# Side-chain swaps in a nanobody against a bacterial phosphoesterase

The target is a bacterial phosphoesterase, possibly a single domain of it: MRIIVMSDTHRDFFAIQELVQKHQDAEIFIHLGDGASEFSQIVTLYPNHKFLNVRGNCDFGVEATLAGCFSCGIAKIFYTHGHMYSVKYDLDGLLDAAKEVGANVVLFGHTHVPLCTYRDGIHLMNPGSLGMPRGNNPSYGVIDITEKEIVCFVNEL

The starting nanobody, numbered sequentially along its chain, is: QVQLVETGGGLVQPGGSLRLSCTASGFTLSSHEMHWVRQAPGKGLEWLSGILSRSGYKFYADSVKGRFTISRDNAKNTLYLQMNSLQPDDTAVYFCAKLDFDEEEPATLYWGQGTQVTVSS

This is the structural model for those sequences.
């Protein structure tokens, strides 16, 4: 199973469309916030794909939740934009929130800086910004889940 | 039966203080991640502060850090927001919110009807 993770697209509809077209065999596409308008347009164009999103700090007038958690095989995935967990300062609060719900995968955005690491039994990933990267090329995250392992990595668009 | 009731809003002068209360019924407040959010006239929802259930870890948005303090009184099943150094930009309807995580889908967000805070001369 493959999950594609994007964040902080900031009105770049075409970057999202390119990503979906590149990974049409992915099971789930997750948008971590600050791009709800362009993401909703993509959802209408690809009715046969599963899309999840959360509200970012710049998503005005959006009816999206602030965080989510779901199970996918051996993974329990906690996903949020991250602004509610002070991720610009450190990740301790975010990890505490994830542990409270029993997640072993934590997805966040907001910083526009990609991160992919493993800490305290938790895969921790920021896909970076697809629309407004900071010091990097546009990037996105990939989660591959098998019966035996979870593999998280960040790709450039 | 889940209910959240916000109180303590009102009219205050710039630089003033208010304490908002959010009384919960139908659930134990300390067992859930709780937040304060606000909506200014003609604007979207803005997240302000949160508190985790077990650890009690507290979070603040940059716009309110140092001025607002989240707390709870578990015996009263009540969440608080102490707001100091209020400015006209703080004028909004304030809501407390409960995040309720499902095993299968995005967390359900419950909130009350809100309490109006107006900061004006």
């Amino acid at each position: 199973m493959r999950i594609i993770v994007m964040s902080d697209t900031h009105r770049d509809f075409f970057a999202i469309q390119e990503l979906v077209q590149k990974h049409q065999d992915a099971e789930i596409f997750i948008h971590l916030g600050d791009g709800a308008s362009e993401f909703s347009q993509i959802v209408t164009l690809y009715p046969n794909h599963k899309f999840l999103n959360v509200r970012g700090n710049c998503d005005f007038g959006v009816e999206a939740t602030l965080a989510g958690c779901f199970s996918c095989g051996i993974a329990k995935i906690f996903y949020t934009h991250g602004h509610m967990y002070s991720v610009k300062y450190d990740l301790d609060g975010l990890l505490d929130a994830a542990k409270e719900v029993g997640a072993n995968v934590v997805l966040f955005g907001h910083t526009h800086v990609p991160l992919c690491t493993y800490r305290d039994g938790i895969h921790l990933m920021n896909p970076g910004s697809l629309g407004m990267p900071r010091g990097n090329n546009p990037s996105y995250g990939v989660i591959d889940i098998t019966e035996k392992e979870i593999v998280c990595f960040v790709n450039e668009l | 039966q889940v209910q959240l009731v916000e109180t303590g809003g009102g009219l205050v002068q710039p630089g003033g203080s208010l304490r908002l209360s959010c009384t919960a019924s139908g659930f134990t407040l300390s067992s859930h991640e709780m937040h304060w959010v606000r909506q200014a006239p003609g604007k979207g929802l803005e997240w302000l502060s949160g508190i985790l259930s077990r650890s009690g870890y507290k979070f603040y948005a940059d716009s309110v850090k140092g001025r607002f303090t989240i707390s709870r009184d578990n015996a009263k099943n009540t969440l608080y927001l102490q707001m100091n150094s209020l400015q006209p930009d703080d004028t909004a309807v304030y809501f407390c919110a409960k995040l309720d995580f499902d095993e299968e889908e995005p967390a359900t967000l419950y909130w009350g009807q809100g309490t109006q805070v107006t900061v004006s001369s």

All structures and changes in binding are computational predictions, and none has been checked by experiment.

## 1. S53N + E103T

Binder Ser53, in CDR2, hydrogen-bonds to target Glu100 through both backbone and side chain, while Glu103, in CDR3, grazes target Cys69. With both swapped, predicted binding is weaker than for the starting sequence. The candidate cannot be placed reliably on the target, so contacts do not explain the loss, and neither swap can be singled out.

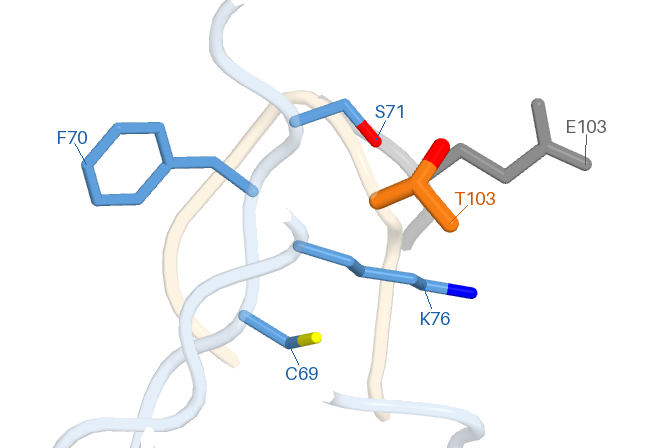
E103T is shown near target Cys69, Phe70 and Ser71, with the old side chain in gray, the new one in orange and target residues in blue. The close-ups each come from a single predicted structure, whose polar contacts are dashed; a bond that most other predictions lack is treated as absent in the text.

## 2. L29V

Binder Leu29 lies in CDR1 and makes no lasting contact with the target. Predicted binding is essentially unchanged, and the swap is not kept. Val29 also stays clear of the target, which probably explains why the smaller side chain matters so little.

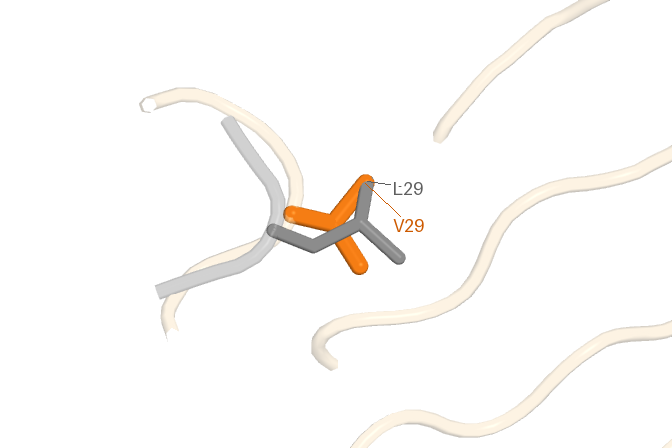
L29V is shown with no target residue near enough to draw.

## 3. L52F

In CDR2, binder Leu52 rests against Asp96 and Ala97 on a target helix. Phenylalanine here brings a large predicted loss, and no dependable bound arrangement emerges. A rigid aromatic ring may be too bulky for the space that leucine fills beside the helix.

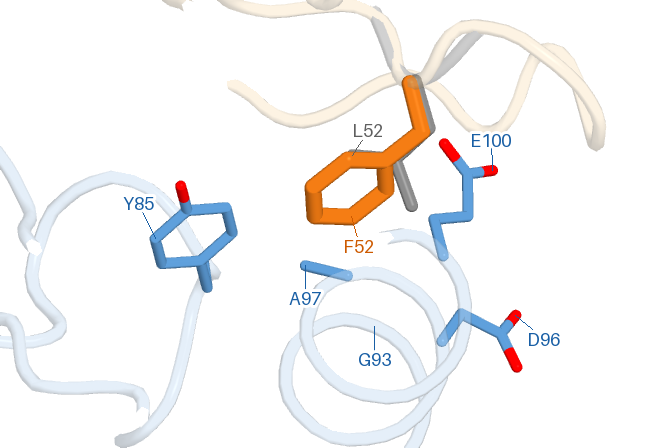
L52F is laid onto the parent's pose beside target Asp96, Ala97 and Glu100.

## 4. Y57L + F59P

This candidate replaces two aromatic residues of CDR2: Tyr57, which lies against target Gly93, and Phe59, which meets target Met84, Tyr85 and Gly93. Predicted binding is much weaker. The model of the complex is too uncertain to give new contacts. Losing the rings may remove useful packing, and proline may also distort the backbone, but these effects are not separated here.

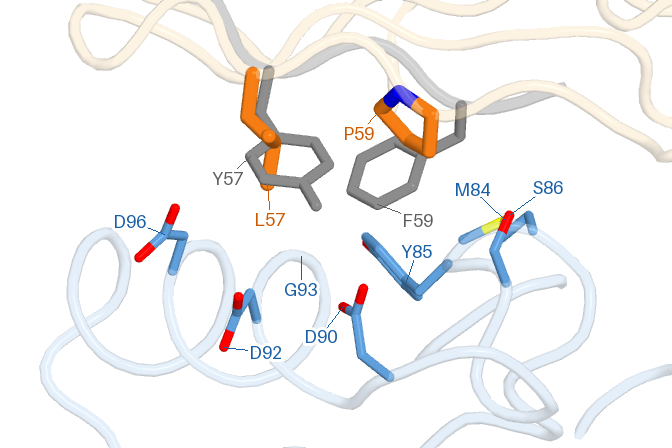
Y57L + F59P is shown with target Met84, Tyr85, Asp92 and Gly93.

## 5. E105Y

Binder Glu105, in CDR3, forms a salt bridge with target Lys50. The swap to tyrosine gives a predicted gain, and this candidate becomes the parent sequence.

Tyr105 lies against target Lys50, Leu52 and Phe70, and its backbone hydrogen-bonds to the backbone of target Cys69 and to target Tyr79. The ring probably suits the nonpolar surface offered by leucine, phenylalanine and the hydrocarbon stem of lysine. Together with the backbone bonds, this packing appears to outweigh the lost charge pair.

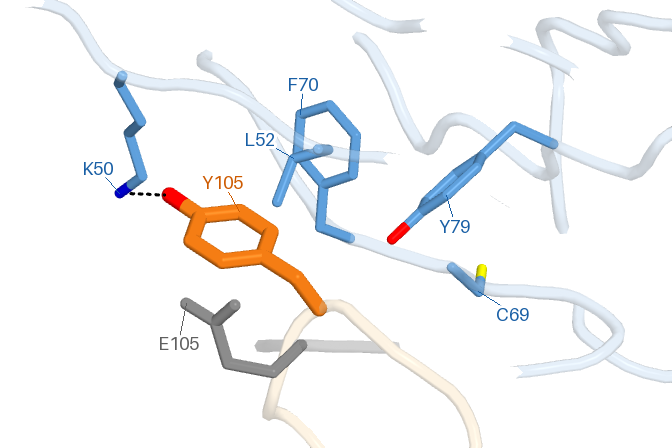
E105Y is shown among target Lys50, Leu52, Cys69, Phe70 and Tyr79.

## 6. L52H + L109T

In the new parent sequence, binder Leu52 touches target Asp96, Ala97 and Glu100, and Leu109 of CDR3 touches target Leu66. The pair of swaps produces a large predicted loss, with no trustworthy placement of the binder. Both put polar side chains where leucines meet the target, so reduced hydrophobic packing is a plausible cause at either site.

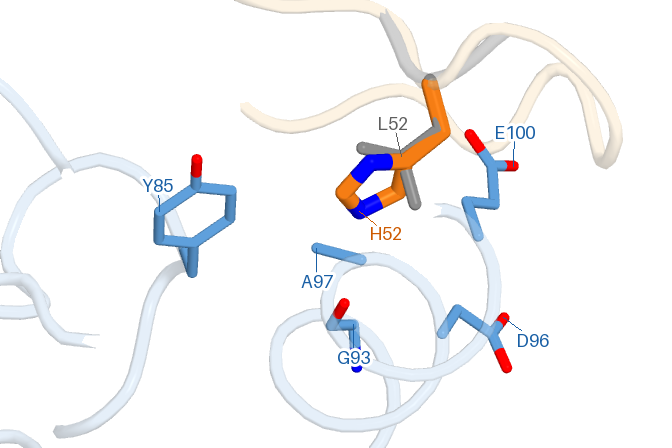
L52H is overlaid on the parent's pose near target Asp96, Ala97 and Glu100.

## 7. S53A

Binder Ser53 bonds to target Glu100 through its hydroxyl and its backbone. Alanine leaves predicted binding about level, and the parent sequence is retained. Ala53 keeps the backbone hydrogen bond, while binder Tyr57 loses its contact with target Asp92. The serine hydroxyl seems dispensable, perhaps because water can satisfy the glutamate about as well.

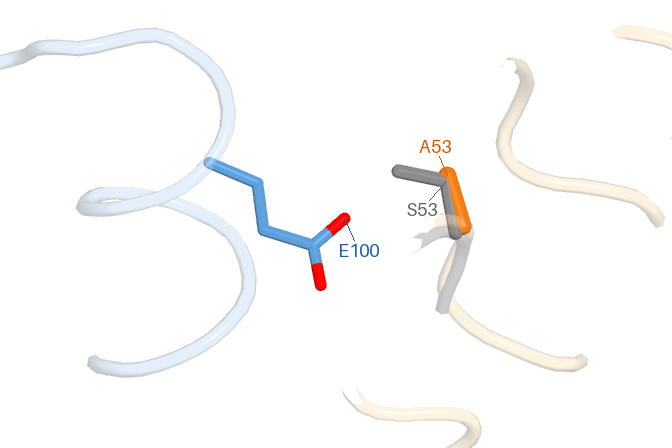
S53A is shown next to target Glu100.

## 8. F59I + L109E

Binder Phe59 sits against target Tyr85 and Gly93, and binder Leu109 against target Leu66. Predicted binding is far weaker for this candidate, whose position on the target is unresolved. Isoleucine lacks the flat face of phenylalanine, and glutamate brings a charge to a nonpolar contact. Either or both could be responsible.

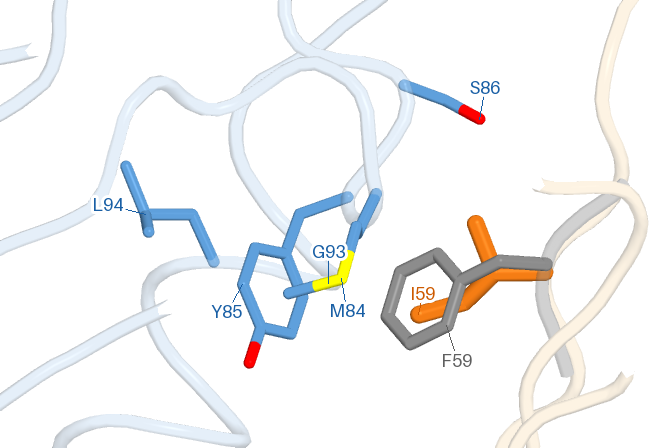
F59I is shown with target Met84, Tyr85 and Gly93.

## 9. E33Y

Binder Glu33, in CDR1, lies against target Tyr85 and hydrogen-bonds to it. A large predicted loss follows the swap to tyrosine. No reliable contacts are available for the new residue. The carboxylate is probably a good acceptor for the target's phenolic hydroxyl, and a bulkier ring may be unable to reproduce that geometry.

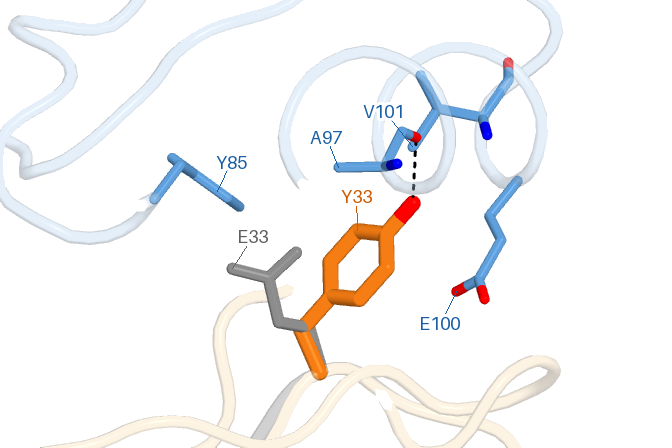
E33Y is shown near target Tyr85, Ala97, Glu100 and Val101.

## 10. F59W

This swap enlarges the ring of binder Phe59, which contacts target Tyr85 and Gly93. Predicted binding is much weaker, and the complex cannot be modelled with confidence. Because the swap is made alone, it suggests that aromatic character is not enough here: the site seems to fit a phenyl ring better than the wider indole.

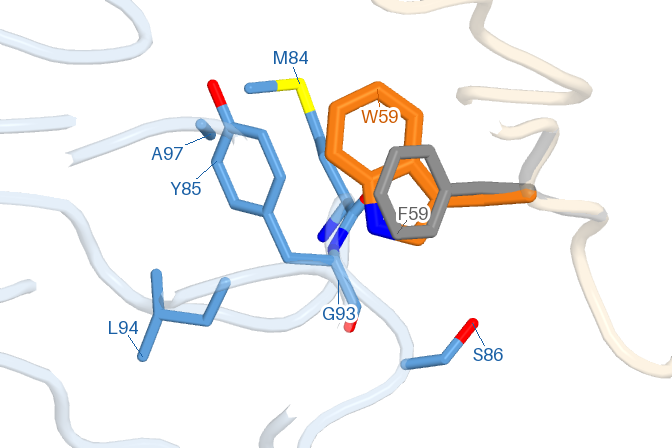
F59W is placed on the parent's pose beside target Met84, Tyr85 and Gly93.

## 11. L52V + F101Y

Binder Leu52 meets target Asp96, Ala97 and Glu100, while Phe101 of CDR3 nestles among target Ala67, Gly68, Cys69, Phe78 and Val101. The result is a large predicted loss, without a well-defined binding mode. Valine may be too short to reach the helix, and the tyrosine hydroxyl may be costly to bury in a mostly nonpolar site. Their separate contributions are unknown.

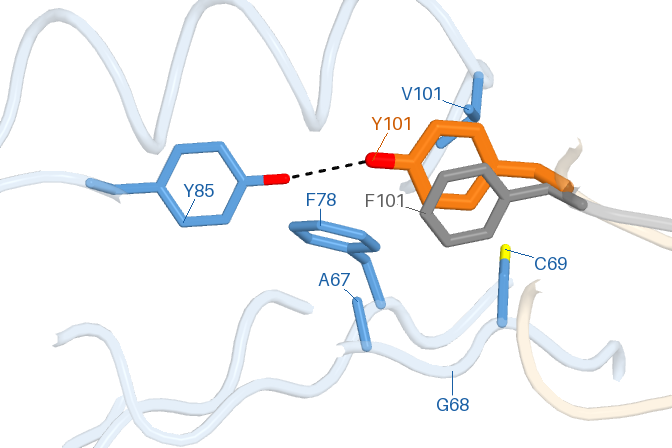
F101Y is shown among target Ala67, Gly68, Cys69, Phe78 and Val101.

## 12. Y57L

Binder Tyr57, which covers target Asp92 and Gly93, now changes to leucine on its own. Predicted binding is far weaker, and the binder's placement is uncertain. Glycine leaves the helix backbone exposed, and a flat ring can probably cover that surface better than a branched aliphatic chain. This swap may therefore have contributed to the loss in candidate 4.

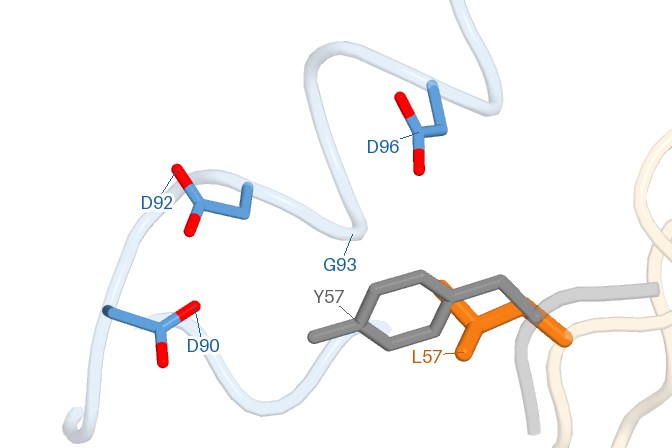
Y57L is shown with target Asp90, Asp92, Gly93 and Asp96.

## 13. Y57F

This swap removes only the hydroxyl from binder Tyr57, again at target Asp92 and Gly93. There is a predicted loss, though a smaller one than with leucine. Phe57 keeps the contact with Gly93 but no longer reaches Asp92. The comparison suggests that the ring supplies much of the interaction and that the hydroxyl helps among the nearby target aspartates.

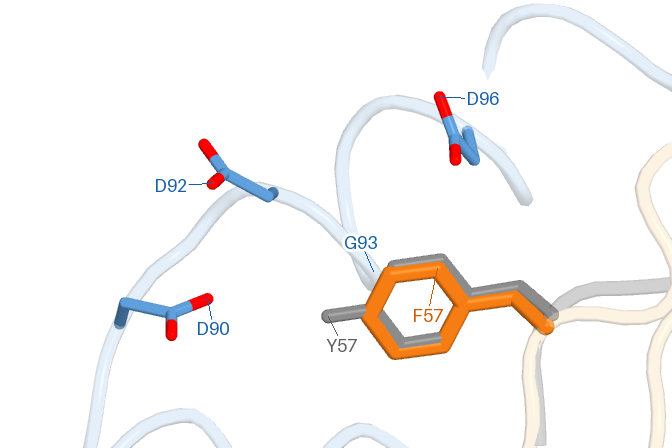
Y57F is shown beside target Asp90, Asp92, Gly93 and Asp96.

## 14. S53A + P106Q

Binder Ser53 hydrogen-bonds to target Glu100, and Pro106 of CDR3 leans on target Thr65. Predicted binding is much stronger, and both swaps join E105Y in the parent sequence.

Ala53 retains the backbone bond to Glu100, and Gln106 still touches Thr65, so the new contacts arise elsewhere. Binder Ala107 gains a backbone-to-backbone hydrogen bond with target Leu66, and framework Leu45 reaches target Gly61 and Val62, although binder Phe101 loses touch with target Phe78. Since S53A alone is neutral in the same parent, P106Q is the likelier source of the gain, though the two could cooperate. Removing proline may free CDR3 to settle along the target strand.

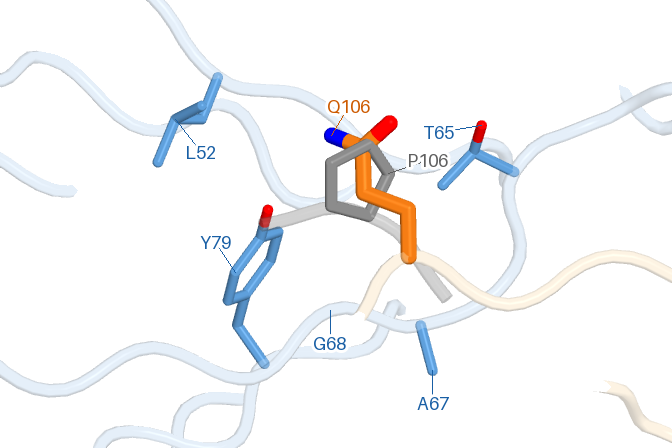
P106Q is shown near target Thr65, Ala67, Gly68 and Tyr79.

## 15. S55L + L99I

The backbone of binder Ser55, in CDR2, hydrogen-bonds to target Glu100, and Leu99 of CDR3 contacts target Leu66. Against the updated parent sequence, the predicted loss is large, and no credible complex is obtained. Leucine might crowd the CDR2 turn, or isoleucine's branching near the backbone might spoil the fit to Leu66. This candidate cannot distinguish the two.

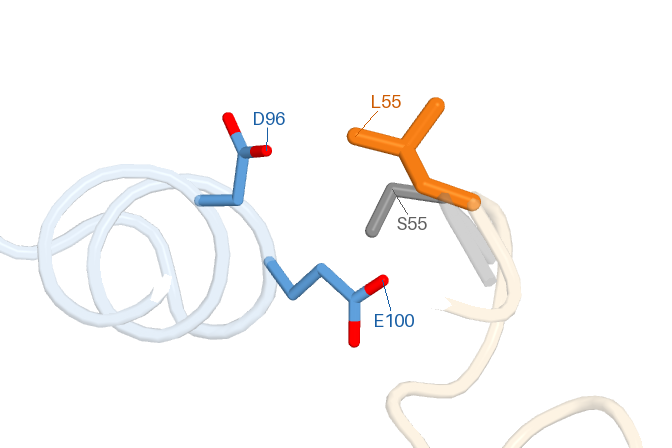
S55L is shown with target Asp96 and Glu100.

## 16. R54Y

Binder Arg54, in CDR2, lies against target Glu100 and bonds to it through its own backbone, while its side chain hydrogen-bonds to the Glu100 backbone. With tyrosine, predicted binding is much weaker. Tyr54 preserves the packing and the bond from its own backbone, but the side-chain bond disappears. Arginine's reach and hydrogen-bond donors probably matter, and its positive charge may also suit this acidic stretch of helix.

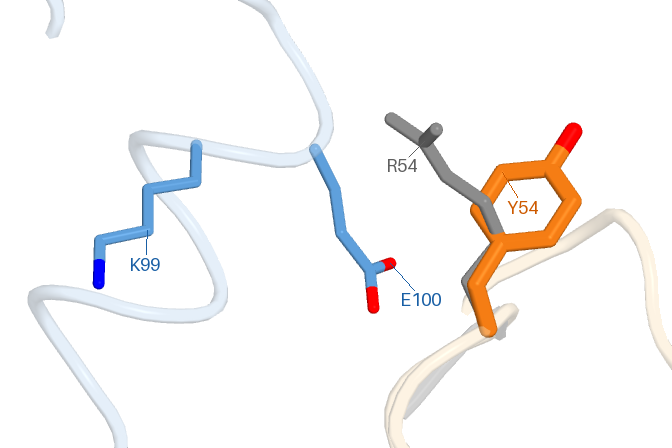
R54Y is shown next to target Lys99 and Glu100.

## 17. Y57E + E104Q

In the current parent sequence, binder Tyr57 hydrogen-bonds to target Asp90 and covers Asp92 and Gly93, whereas Glu104 of CDR3 has no persistent target contact. The candidate shows a large predicted loss.

Glu57 sits close to the like charge of target Asp96, and Gln104 only brushes target Cys69. Binder Phe101 gains contact with Cys69, but framework Val37 parts from target Phe60, and framework Leu45 from target Gly61 and Val62. Charge repulsion and loss of the ring would fit the other results at position 57, although a contribution from E104Q is not excluded.

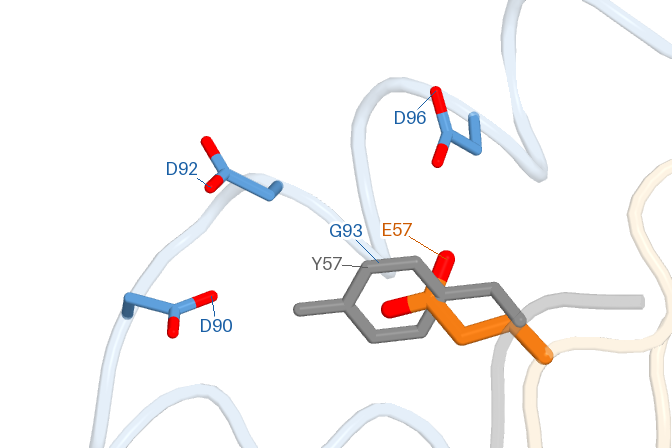
Y57E is shown among target Asp90, Asp92, Gly93 and Asp96.

## Final design and what the predictions favor

The best design is candidate 14, which carries S53A + E105Y + P106Q. Its predicted binding is much stronger than that of the starting nanobody, and its interface is modelled with moderate confidence.

Its sequence is: QVQLVETGGGLVQPGGSLRLSCTASGFTLSSHEMHWVRQAPGKGLEWLSGILARSGYKFYADSVKGRFTISRDNAKNTLYLQMNSLQPDDTAVYFCAKLDFDEEYQATLYWGQGTQVTVSS

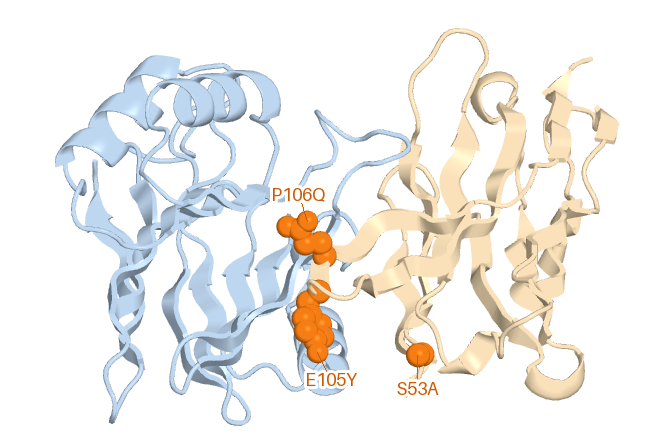
The whole final complex is shown with the target in pale blue, the binder in pale orange and the side chains of S53A + E105Y + P106Q as orange spheres.

The predictions favor a CDR3 whose backbone pairs with the target strand at Leu66, Ala67 and Cys69. Tyrosine is preferred to glutamate at binder position 105, and glutamine probably to proline at 106. Binder Leu99, Phe101 and Leu109 supply nonpolar contacts, although each is changed only alongside another swap. Framework Val37, Leu45, Trp47 and Trp111 cover the target loop from Phe60 to Val62 and remain untested.

Around target Tyr85 and the helix bearing Gly93 and Glu100, the predictions favor keeping the binder's original chemistry: a hydrogen-bond acceptor like glutamate at 33, leucine at 52, arginine at 54, tyrosine at 57 and phenylalanine at 59. Position 53 accepts serine or alanine, both of which keep the backbone bond to target Glu100. The predictions argue against bulkier rings at binder positions 33, 52 and 59, tyrosine at 54, and removing the ring or hydroxyl at 57. Less directly, they also disfavor polar replacements for the contacting leucines and a negative charge facing the target's aspartates.